The target is an acyl carrier protein from Alphaproteobacteria, of a family that carries growing fatty acid chains. The site is a largely helical surface where acidic residues surround a hydrophobic patch.

Target sequence: MVDLRDRVSRVIAERFHVSSERITEIATLDDDLGATSIDRVEVVMSLEDEFKIDISDDQASRLHTVADVLACVMESVAKGRPTSANPPA

The starting binder is a nanobody: QVQLVESGGGLVQTGGSLRLSCAASGRTSDTKTVGWFRQAPGKEREFVSSIILLFGVTFYANSVKGRFTISRDNAKNTVYLQMNSLKAEDTAVYYCAAAERYATPDDFEPAVDYWGQGTQVTVSS

Computed backbone of the complex, before any changes:
């Protein structure tokens, strides 16, 4: 779980352009870390790529703090998700 | 199992406007990104616009920014493309596309799960 936390923090730091020490579990994505709606989309997509998971709309709508992100990733990794098929030609 | 049906295409003069509709039916609850591509004769299909439904975040190709607006009607499972100030170079078949994952413009086309059949837009001088 420590490795998972470090990887989540790195994704957040890169996408929100914040230093890692600001990424505490209680930090809010919008108010404390300054995330825009585009930043939230990009972090969700980066988490899906990093952990090879699909994040549902219901999960994505509940991501308010860094702790929420950690919980979402842990839940999704435990369940696993199939990847989408290639786009049709 | 999602079906996409485009409508609203047609013939319009330069400077005119059209509104395209993309009506989705079937199991639409898993659809996350919806958007529009276009293909003119002899050209590759190109990205026009997209919306990420949950977040309401919209994207536009540089060639259409300020002229086209993508929007949605949640009650009707329908996405619209309002096309204003139309130019001859906007002439193309416009395709609605939907993906069951989040996608930004560079990632959208490979992620598309469902395509519409296309609607012709012709802009005459």
């Amino acid at each position: 779980m420590v490795d998972l936390r470090d990887r989540v923090s790195r994704v957040i730091a890169e996408r929100f352009h914040v230093s890692s020490e600001r990424i505490t579990e209680i930090a809010t994505l919008d108010d404390d870390l300054g995330a825009t709606s585009i930043d939230r989309v990009e972090v969700v997509m980066s988490l899906e790529d990093e952990f090879k998971i699909d994040i549902s709309d219901d999960q994505a709508s509940r991501l308010h703090t860094v702790a929420d992100v950690l919980a979402c990733v842990m839940e999704s990794v435990a369940k696993g998700r199939p990847t989408s098929a290639n786009p049709p030609a | 199992q999602v079906q996409l049906v485009e409508s609203g295409g047609g013939l319009v003069q330069t400077g005119g406007s059209l509104r395209l509709s993309c009506a989705a039916s079937g199991r639409t609850s898993d659809t996350k990104t919806v958007g529009w591509f276009r293909q003119a004769p002899g050209k590759e299909r190109e990205f026009v616009s997209s919306i990420i439904l949950l977040f309401g975040v919209t994207f536009y190709a540089n060639s259409v920014k300020g002229r086209f607006t993508i929007s949605r009607d949640n009650a009707k499972n329908t996405v619209y493309l309002q096309m204003n100030s139309l130019k001859a170079e906007d002439t193309a078949v416009y395709y609605c596309a939907a993906a069951e994952r989040y996608a930004t413009p560079d990632d959208f086309e490979p992620a598309v799960d469902y395509w519409g059949q296309g609607t012709q837009v012709t802009v005459s001088s």

Numbering runs sequentially along each chain, not by an antibody scheme. All structures and binding outcomes here come from computer prediction, not measurement.

## Step 1: L54H and V112F

The binder's Leu54, in CDR2, rests against target Asp57 and Ala60, while Val112 in CDR3 makes no steady contact. Do L54H and V112F hurt or help predicted binding?

Result: They hurt, and the model cannot place the binder with confidence. Polar histidine may suit the surface at Ala60 poorly, or phenylalanine may disturb CDR3.

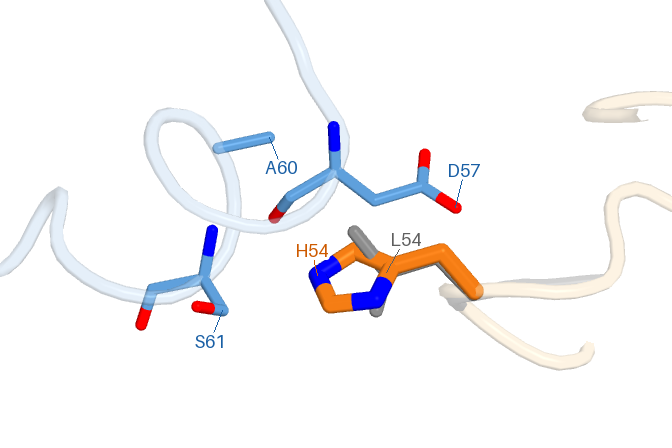
L54H laid onto the earlier pose near target Asp57, Ala60 and Ser61, with the old side chain gray, the new one orange and target residues blue. In every panel, a dashed line is a polar contact in that particular model; some don't hold up in repeat predictions, and the text doesn't count them.

## Step 2: A103D and D113S

In the binder's CDR3, Ala103 grazes target Met45 and Asp113 has no lasting contact. If we make A103D and D113S, do we lose predicted affinity?

Result: Yes, it falls sharply, and no reliable pose remains. A new carboxylate is probably unwelcome beside a methionine on an acidic surface, though Asp113 might also support the loop.

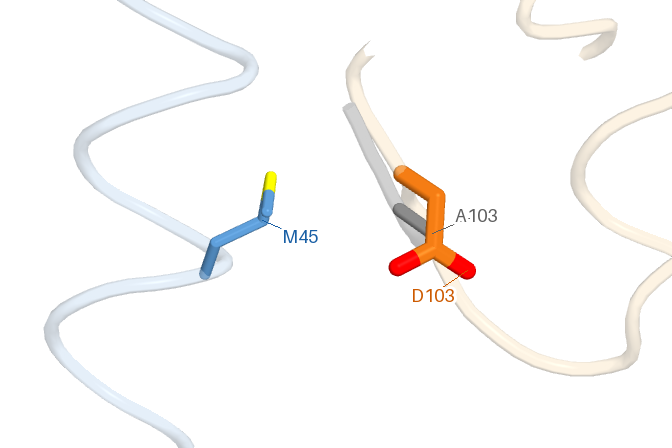
A103D beside target Met45.

## Step 3: Y102E and A103V

The binder's Tyr102 lies against target Val44 and Met45 and hydrogen-bonds to Asp57, while neighboring Ala103 brushes Met45. Is it true that the Y102E, A103V variant would outperform the best design so far?

Result: False, it is predicted to bind far worse, with no dependable pose. Glutamate gives up the aromatic ring and would bring negative charge toward target Asp57.

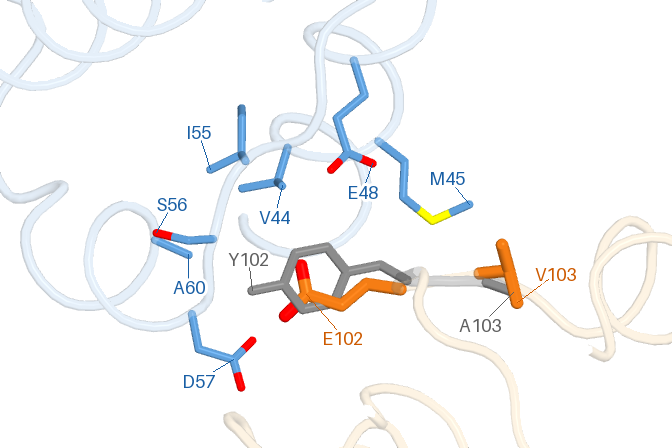
Y102E and A103V laid onto the earlier pose near target Val44, Met45 and Asp57.

## Step 4: Y102Q and D113F

Y102Q replaces the same binder tyrosine, and D113F changes a residue with no steady target contact. For predicted binding, is this an upgrade or a downgrade?

Result: A large downgrade, with the pose left uncertain. Glutamine is neutral and can hydrogen-bond, so the missing ring may matter as well as charge, although D113F could share the blame.

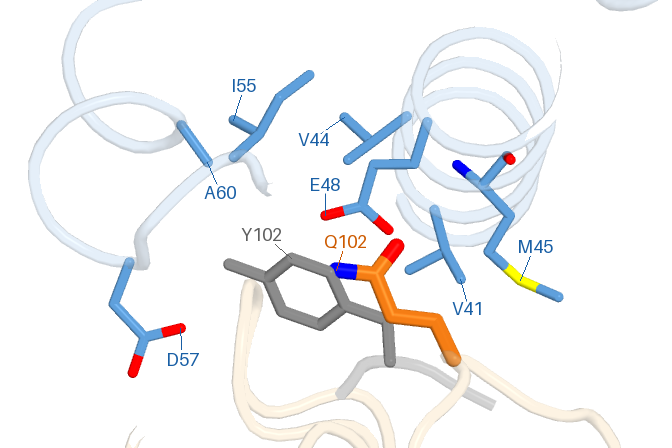
Y102Q near target Val44, Met45 and Asp57.

## Step 5: K32V and R101L

The binder's Lys32, in CDR1, hydrogen-bonds to the backbone of target Ile55 and leans on Asp57. Binder Arg101 lightly touches target Glu48, Asp49 and Ser84. How do K32V and R101L change predicted binding?

Result: They erode it severely, and the model finds no convincing pose. Removing two positive charges likely weakens attraction to this acidic site, and valine's side chain cannot hydrogen-bond.

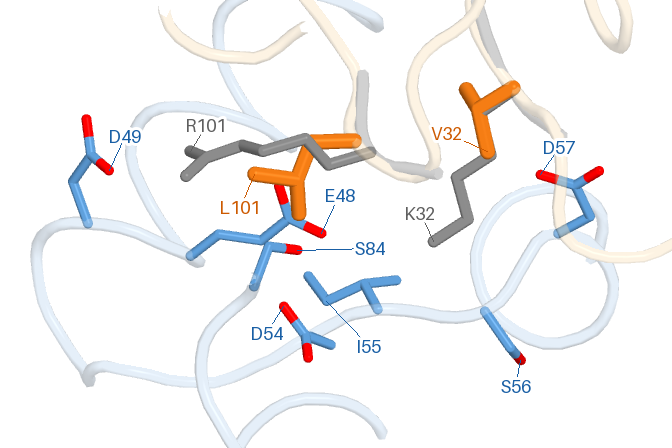
K32V and R101L laid onto the earlier pose near target Glu48, Asp49, Ile55 and Asp57.

## Step 6: A99S and D107T

In the binder's CDR3, Ala99 has no steady contact and Asp107 sits against target Met45. Do A99S and D107T hurt or help predicted binding?

Result: They help, and both are carried forward. Ser99 makes no steady contact either, and Thr107 only grazes Met45. Binder Arg101 gains a salt bridge to target Asp54, while binder Lys32 stops packing on target Asp57. Shedding a negative charge near an acidic target may explain the gain.

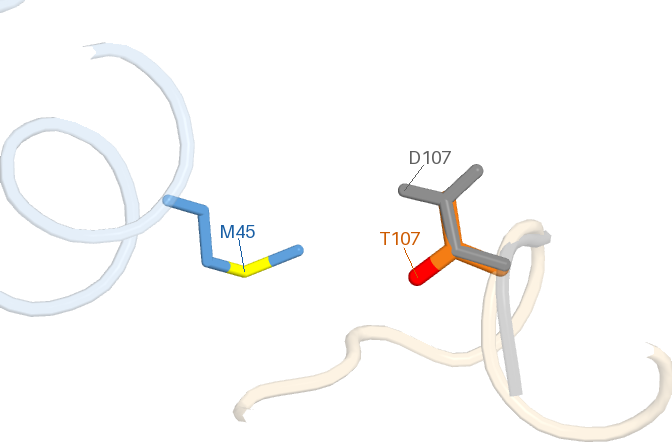
D107T beside target Met45.

## Step 7: L54M and Y102D

The binder's Leu54 now touches target Asp57, Ala60 and Ser61, and Tyr102 still spans Val44, Met45 and Asp57. If we make L54M and Y102D, do we lose predicted affinity?

Result: Yes, a great deal, along with any trustworthy pose. Methionine is a mild change, so the likelier cause is aspartate, which is short and would repel the target's acids.

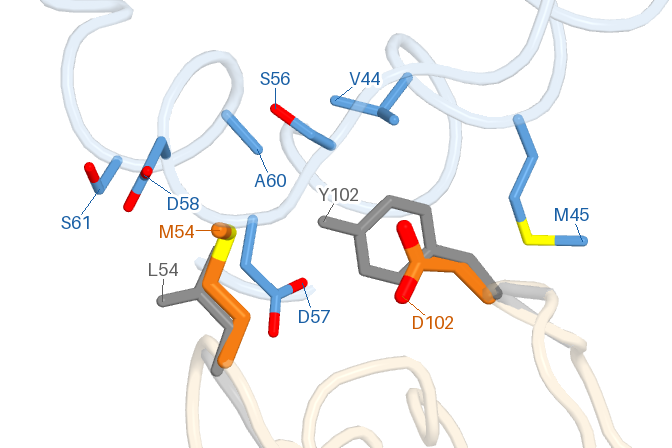
L54M and Y102D laid onto the earlier pose near target Val44, Met45, Asp57 and Ala60.

## Step 8: F55A and Y102I

The binder's Phe55, in CDR2, lies against target Arg40 and Val41, while Tyr102 covers Val44 and Met45. Is it true that the F55A, Y102I variant would outperform the best design so far?

Result: False, predicted binding is much poorer and the placement unreliable. Two rings leave the hydrophobic patch together, and isoleucine cannot supply tyrosine's hydrogen bond.

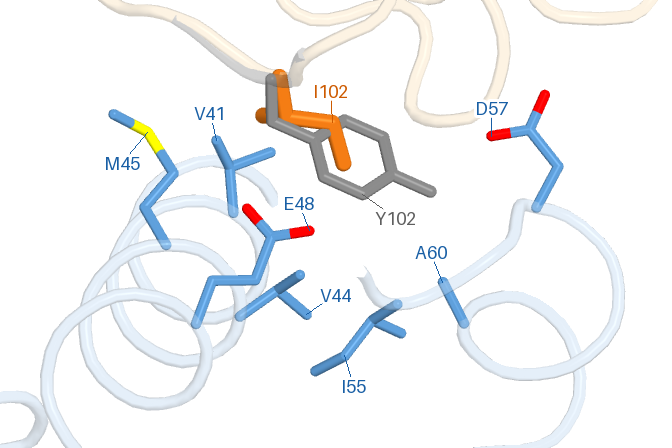
Y102I laid onto the earlier pose near target Val44, Met45 and Asp57.

## Step 9: I52Y and A103I

The binder's Ile52, in CDR2, contacts target Val41, and Ala103 just reaches Met45. For predicted binding, are I52Y and A103I an upgrade or a downgrade?

Result: A downgrade. The binder adopts a different pose, with Tyr52 on target Met74 and Ile103 on target Val2. The larger side chains may not fit the original interface.

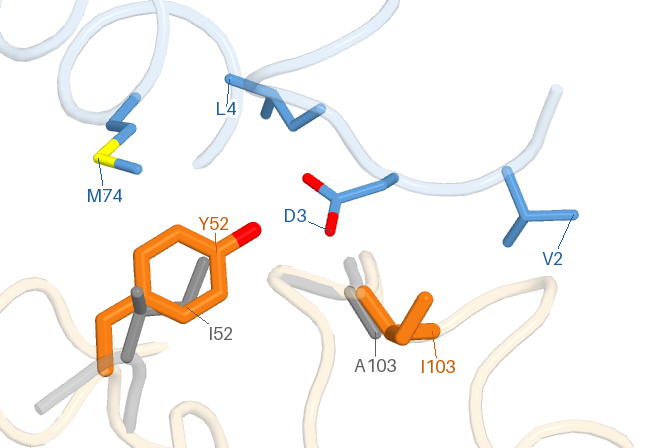
I52Y and A103I, with the old binder laid onto the new pose, near target Val2 and Met74.

## Step 10: T31H and T104R

The binder's Thr31, in CDR1, skims target Asp57, and Thr104 in CDR3 rests on Met45. How do T31H and T104R change predicted binding?

Result: They boost it, and both are kept. Arg104 stays against target Met45, forms salt bridges with Glu42 and Asp49, and hydrogen-bonds to Ser46. That apparently outweighs the nearby like charge of target Arg15 and a lost contact between binder Phe59 and target Ile38. His31 has no steady contact, so the arginine is the likelier contributor.

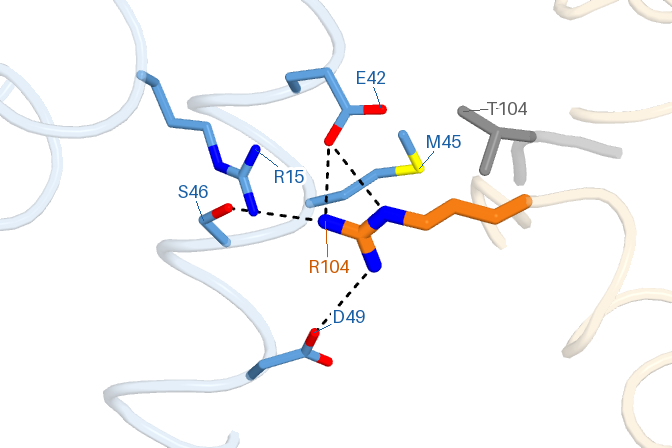
T104R among target Arg15, Glu42, Met45, Ser46 and Asp49.

## Step 11: P110R and A111L

Neither Pro110 nor Ala111, in the binder's CDR3, steadily touches the target. Do P110R and A111L hurt or help predicted binding?

Result: They help, and both join the best design so far. Neither new residue makes steady contact, and binder Arg104 loses its hydrogen bond to target Ser46, so the contacts do not explain the gain. Loop shape or added positive charge might.

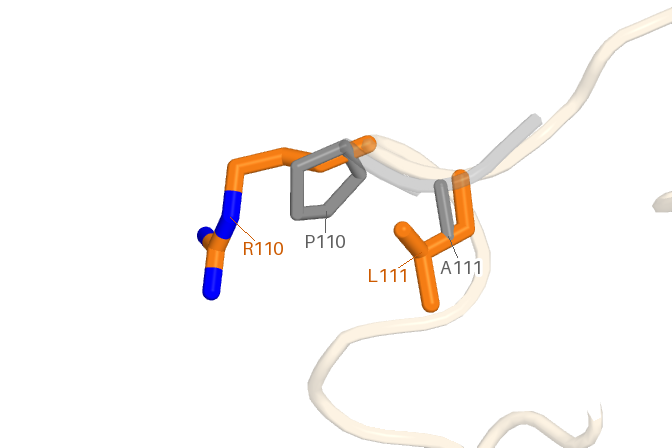
P110R and A111L, with no target residue close enough to draw.

## Step 12: F55Y and V57F

The binder's Phe55 now contacts target Arg40, Val41 and Ala60, while its Val57 nestles against Ser37, Ile38 and Val41. If we make F55Y and V57F, do we lose predicted affinity?

Result: Yes, it drops steeply, and no clear pose emerges. Both substitutions add size, and the space around target Val41 may be too tight.

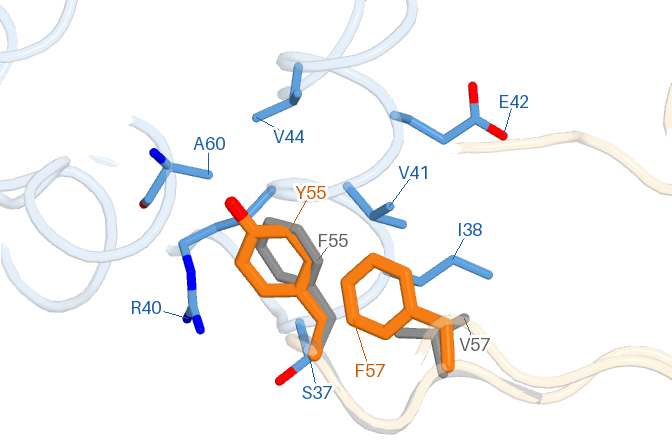
F55Y and V57F laid onto the earlier pose near target Ile38, Arg40, Val41 and Ala60.

## Step 13: F59W and R104S

The binder's Phe59 has no steady contact, while Arg104 pairs with target Glu42 and Asp49 and lies on Met45. Is it true that the F59W, R104S variant would outperform the best design so far?

Result: False, it is predicted to underperform. Ser104 keeps the Met45 contact but neither salt bridge, which probably explains the loss. Trp59 only brushes target Val41 and Met45, and binder Phe55 slips off target Arg40.

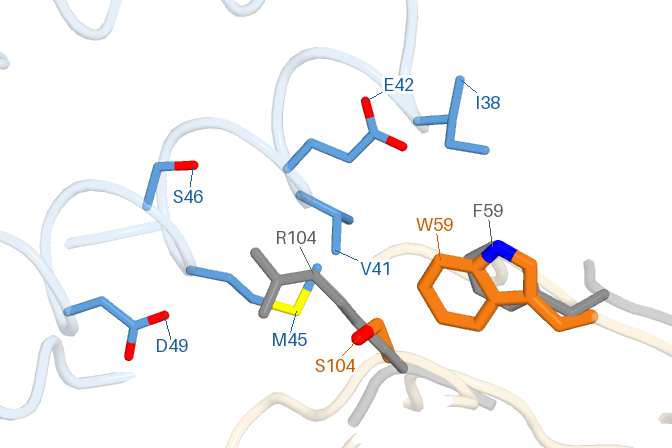
F59W and R104S near target Val41, Glu42, Met45 and Asp49.

## Step 14: K32L and R104M

The binder's Lys32 engages the target's Ile55 backbone and Asp57, and Arg104 bridges to Glu42 and Asp49. For predicted binding, are K32L and R104M an upgrade or a downgrade?

Result: A downgrade. Leu32 loses steady contact, and Met104 lies on target Val41 and Glu42 without salt bridges. Binder Arg101 loses a bridge to target Glu48, and binder Asp30 moves against the like-charged target Asp57. Hydrophobic side chains seem poor substitutes for these charges.

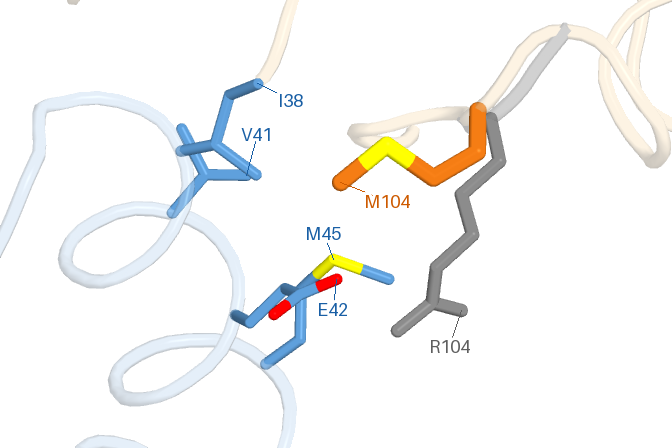
R104M, with the old binder laid onto the new pose, near target Val41, Glu42 and Met45.

## Step 15: I52L and R101L

The binder's Ile52 touches target Val41, and Arg101 forms salt bridges with target Glu48 and Asp54. How do I52L and R101L change predicted binding?

Result: They erode it badly, leaving the pose in doubt. I52L is conservative, so losing the arginine's charge is the more plausible cause, consistent with step 5.

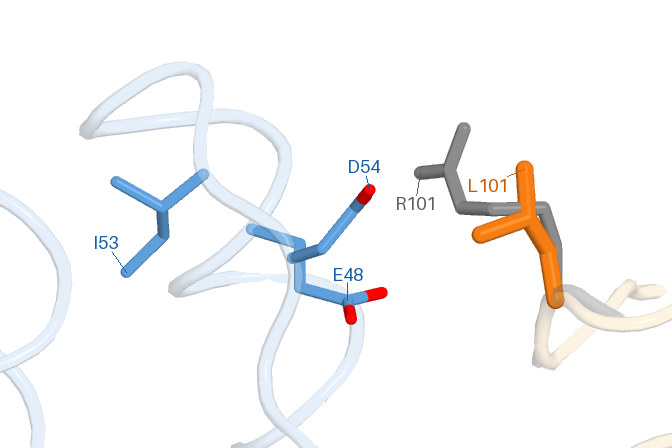
R101L laid onto the earlier pose near target Glu48 and Asp54.

## Step 16: L54Y and V57L

The binder's Leu54 meets target Asp57, Ala60 and Ser61, and its Val57 meets Ser37, Ile38 and Val41. Do L54Y and V57L hurt or help predicted binding?

Result: They hurt greatly. Tyr54 misses target Ala60 and Leu57 misses target Ser37. Binder Lys32, Ile52 and Phe55 each lose a packing contact, although Arg104 regains its bond to target Ser46. The extra bulk may push CDR2 out of place.

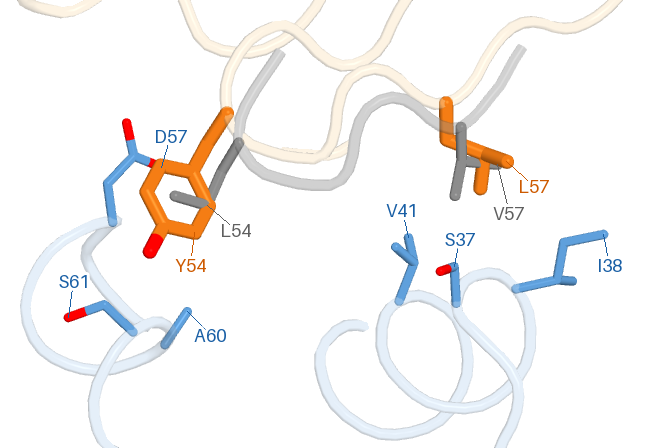
L54Y and V57L near target Ser37, Ile38, Val41, Asp57 and Ser61.

## Step 17: L54V and V57R

These substitutions change the same two binder residues, which sit at target Ala60 and Val41 respectively. If we make L54V and V57R, do we lose predicted affinity?

Result: Yes, by a wide margin. Val54 reaches only target Asp57, and Arg57 lies on target Ile38 and Val41 without a salt bridge. Valine seems too short, and positive charge appears unhelpful on a hydrophobic spot.

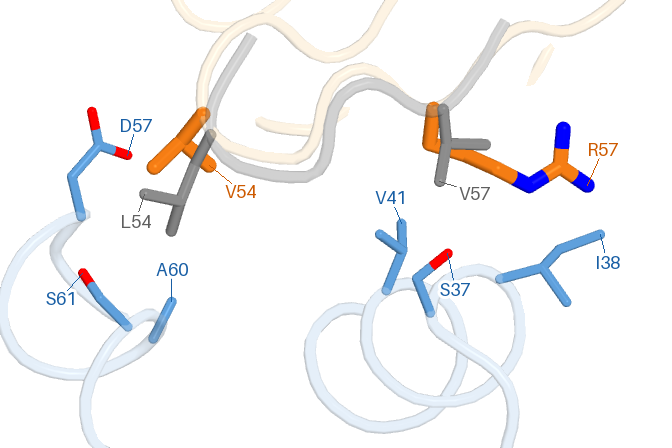
L54V and V57R near target Ile38, Val41, Asp57 and Ala60.

## Step 18: F55Y and Y102N

The binder's Phe55 covers target Arg40, Val41 and Ala60, and Tyr102 links Val44, Met45 and Asp57. Is it true that the F55Y, Y102N variant would outperform the best design so far?

Result: False, predicted binding is far weaker, with no credible pose. Asparagine probably cannot match tyrosine's reach or packing, and the added hydroxyl on residue 55 may also interfere.

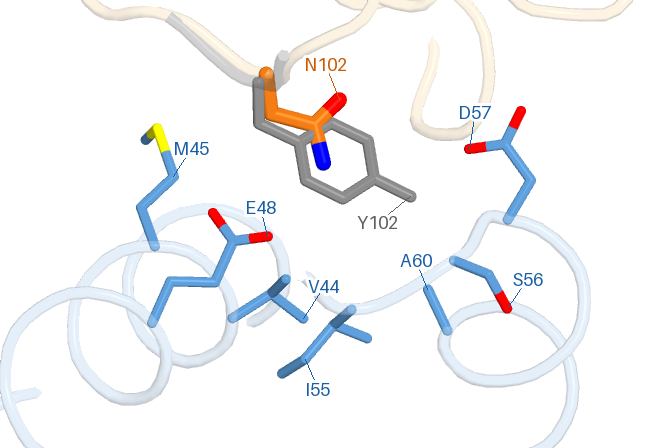
Y102N laid onto the earlier pose near target Val44, Met45 and Asp57.

## What this target wants

The overall best design comes from step 11 and carries T31H, A99S, T104R, D107T, P110R and A111L. It is predicted to bind far better than the starting nanobody, and its modelled interface is moderately confident.

Final sequence: QVQLVESGGGLVQTGGSLRLSCAASGRTSDHKTVGWFRQAPGKEREFVSSIILLFGVTFYANSVKGRFTISRDNAKNTVYLQMNSLKAEDTAVYYCAASERYARPDTFERLVDYWGQGTQVTVSS

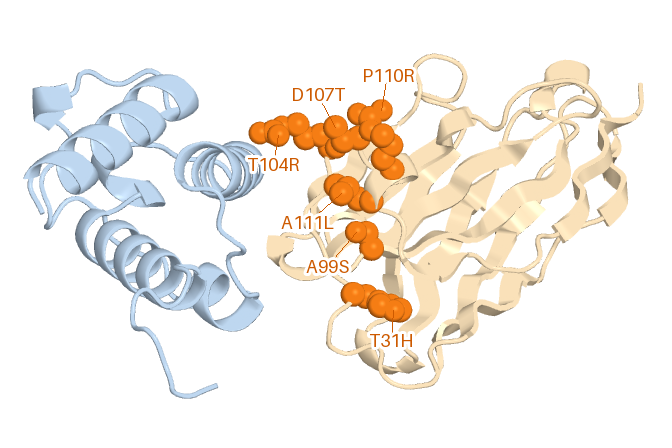
The final complex, with the target pale blue, the binder pale orange and side chains that differ from the start as orange spheres.

The predictions favor a closely fitted hydrophobic center. Binder Ile52, Phe55 and Val57 gather around target Val41, and binder Leu54 reaches target Ala60 and Ser61. Binder Tyr102 offers a ring for target Val44 and Met45 and a hydroxyl for Asp57, and every variant lacking it loses a reliable pose.

Around that center, the predictions favor long, positive side chains. Binder Arg101 pairs with target Glu48 and Asp54, binder Arg104 pairs with target Glu42 and Asp49, and binder Lys32 bonds to the target's Ile55 backbone.

They disfavor removing those charges, adding acids at binder positions 102 or 103, enlarging Ala103, and resizing the CDR2 side chains that meet the target. Because every step pairs two substitutions, each single position's role remains an inference.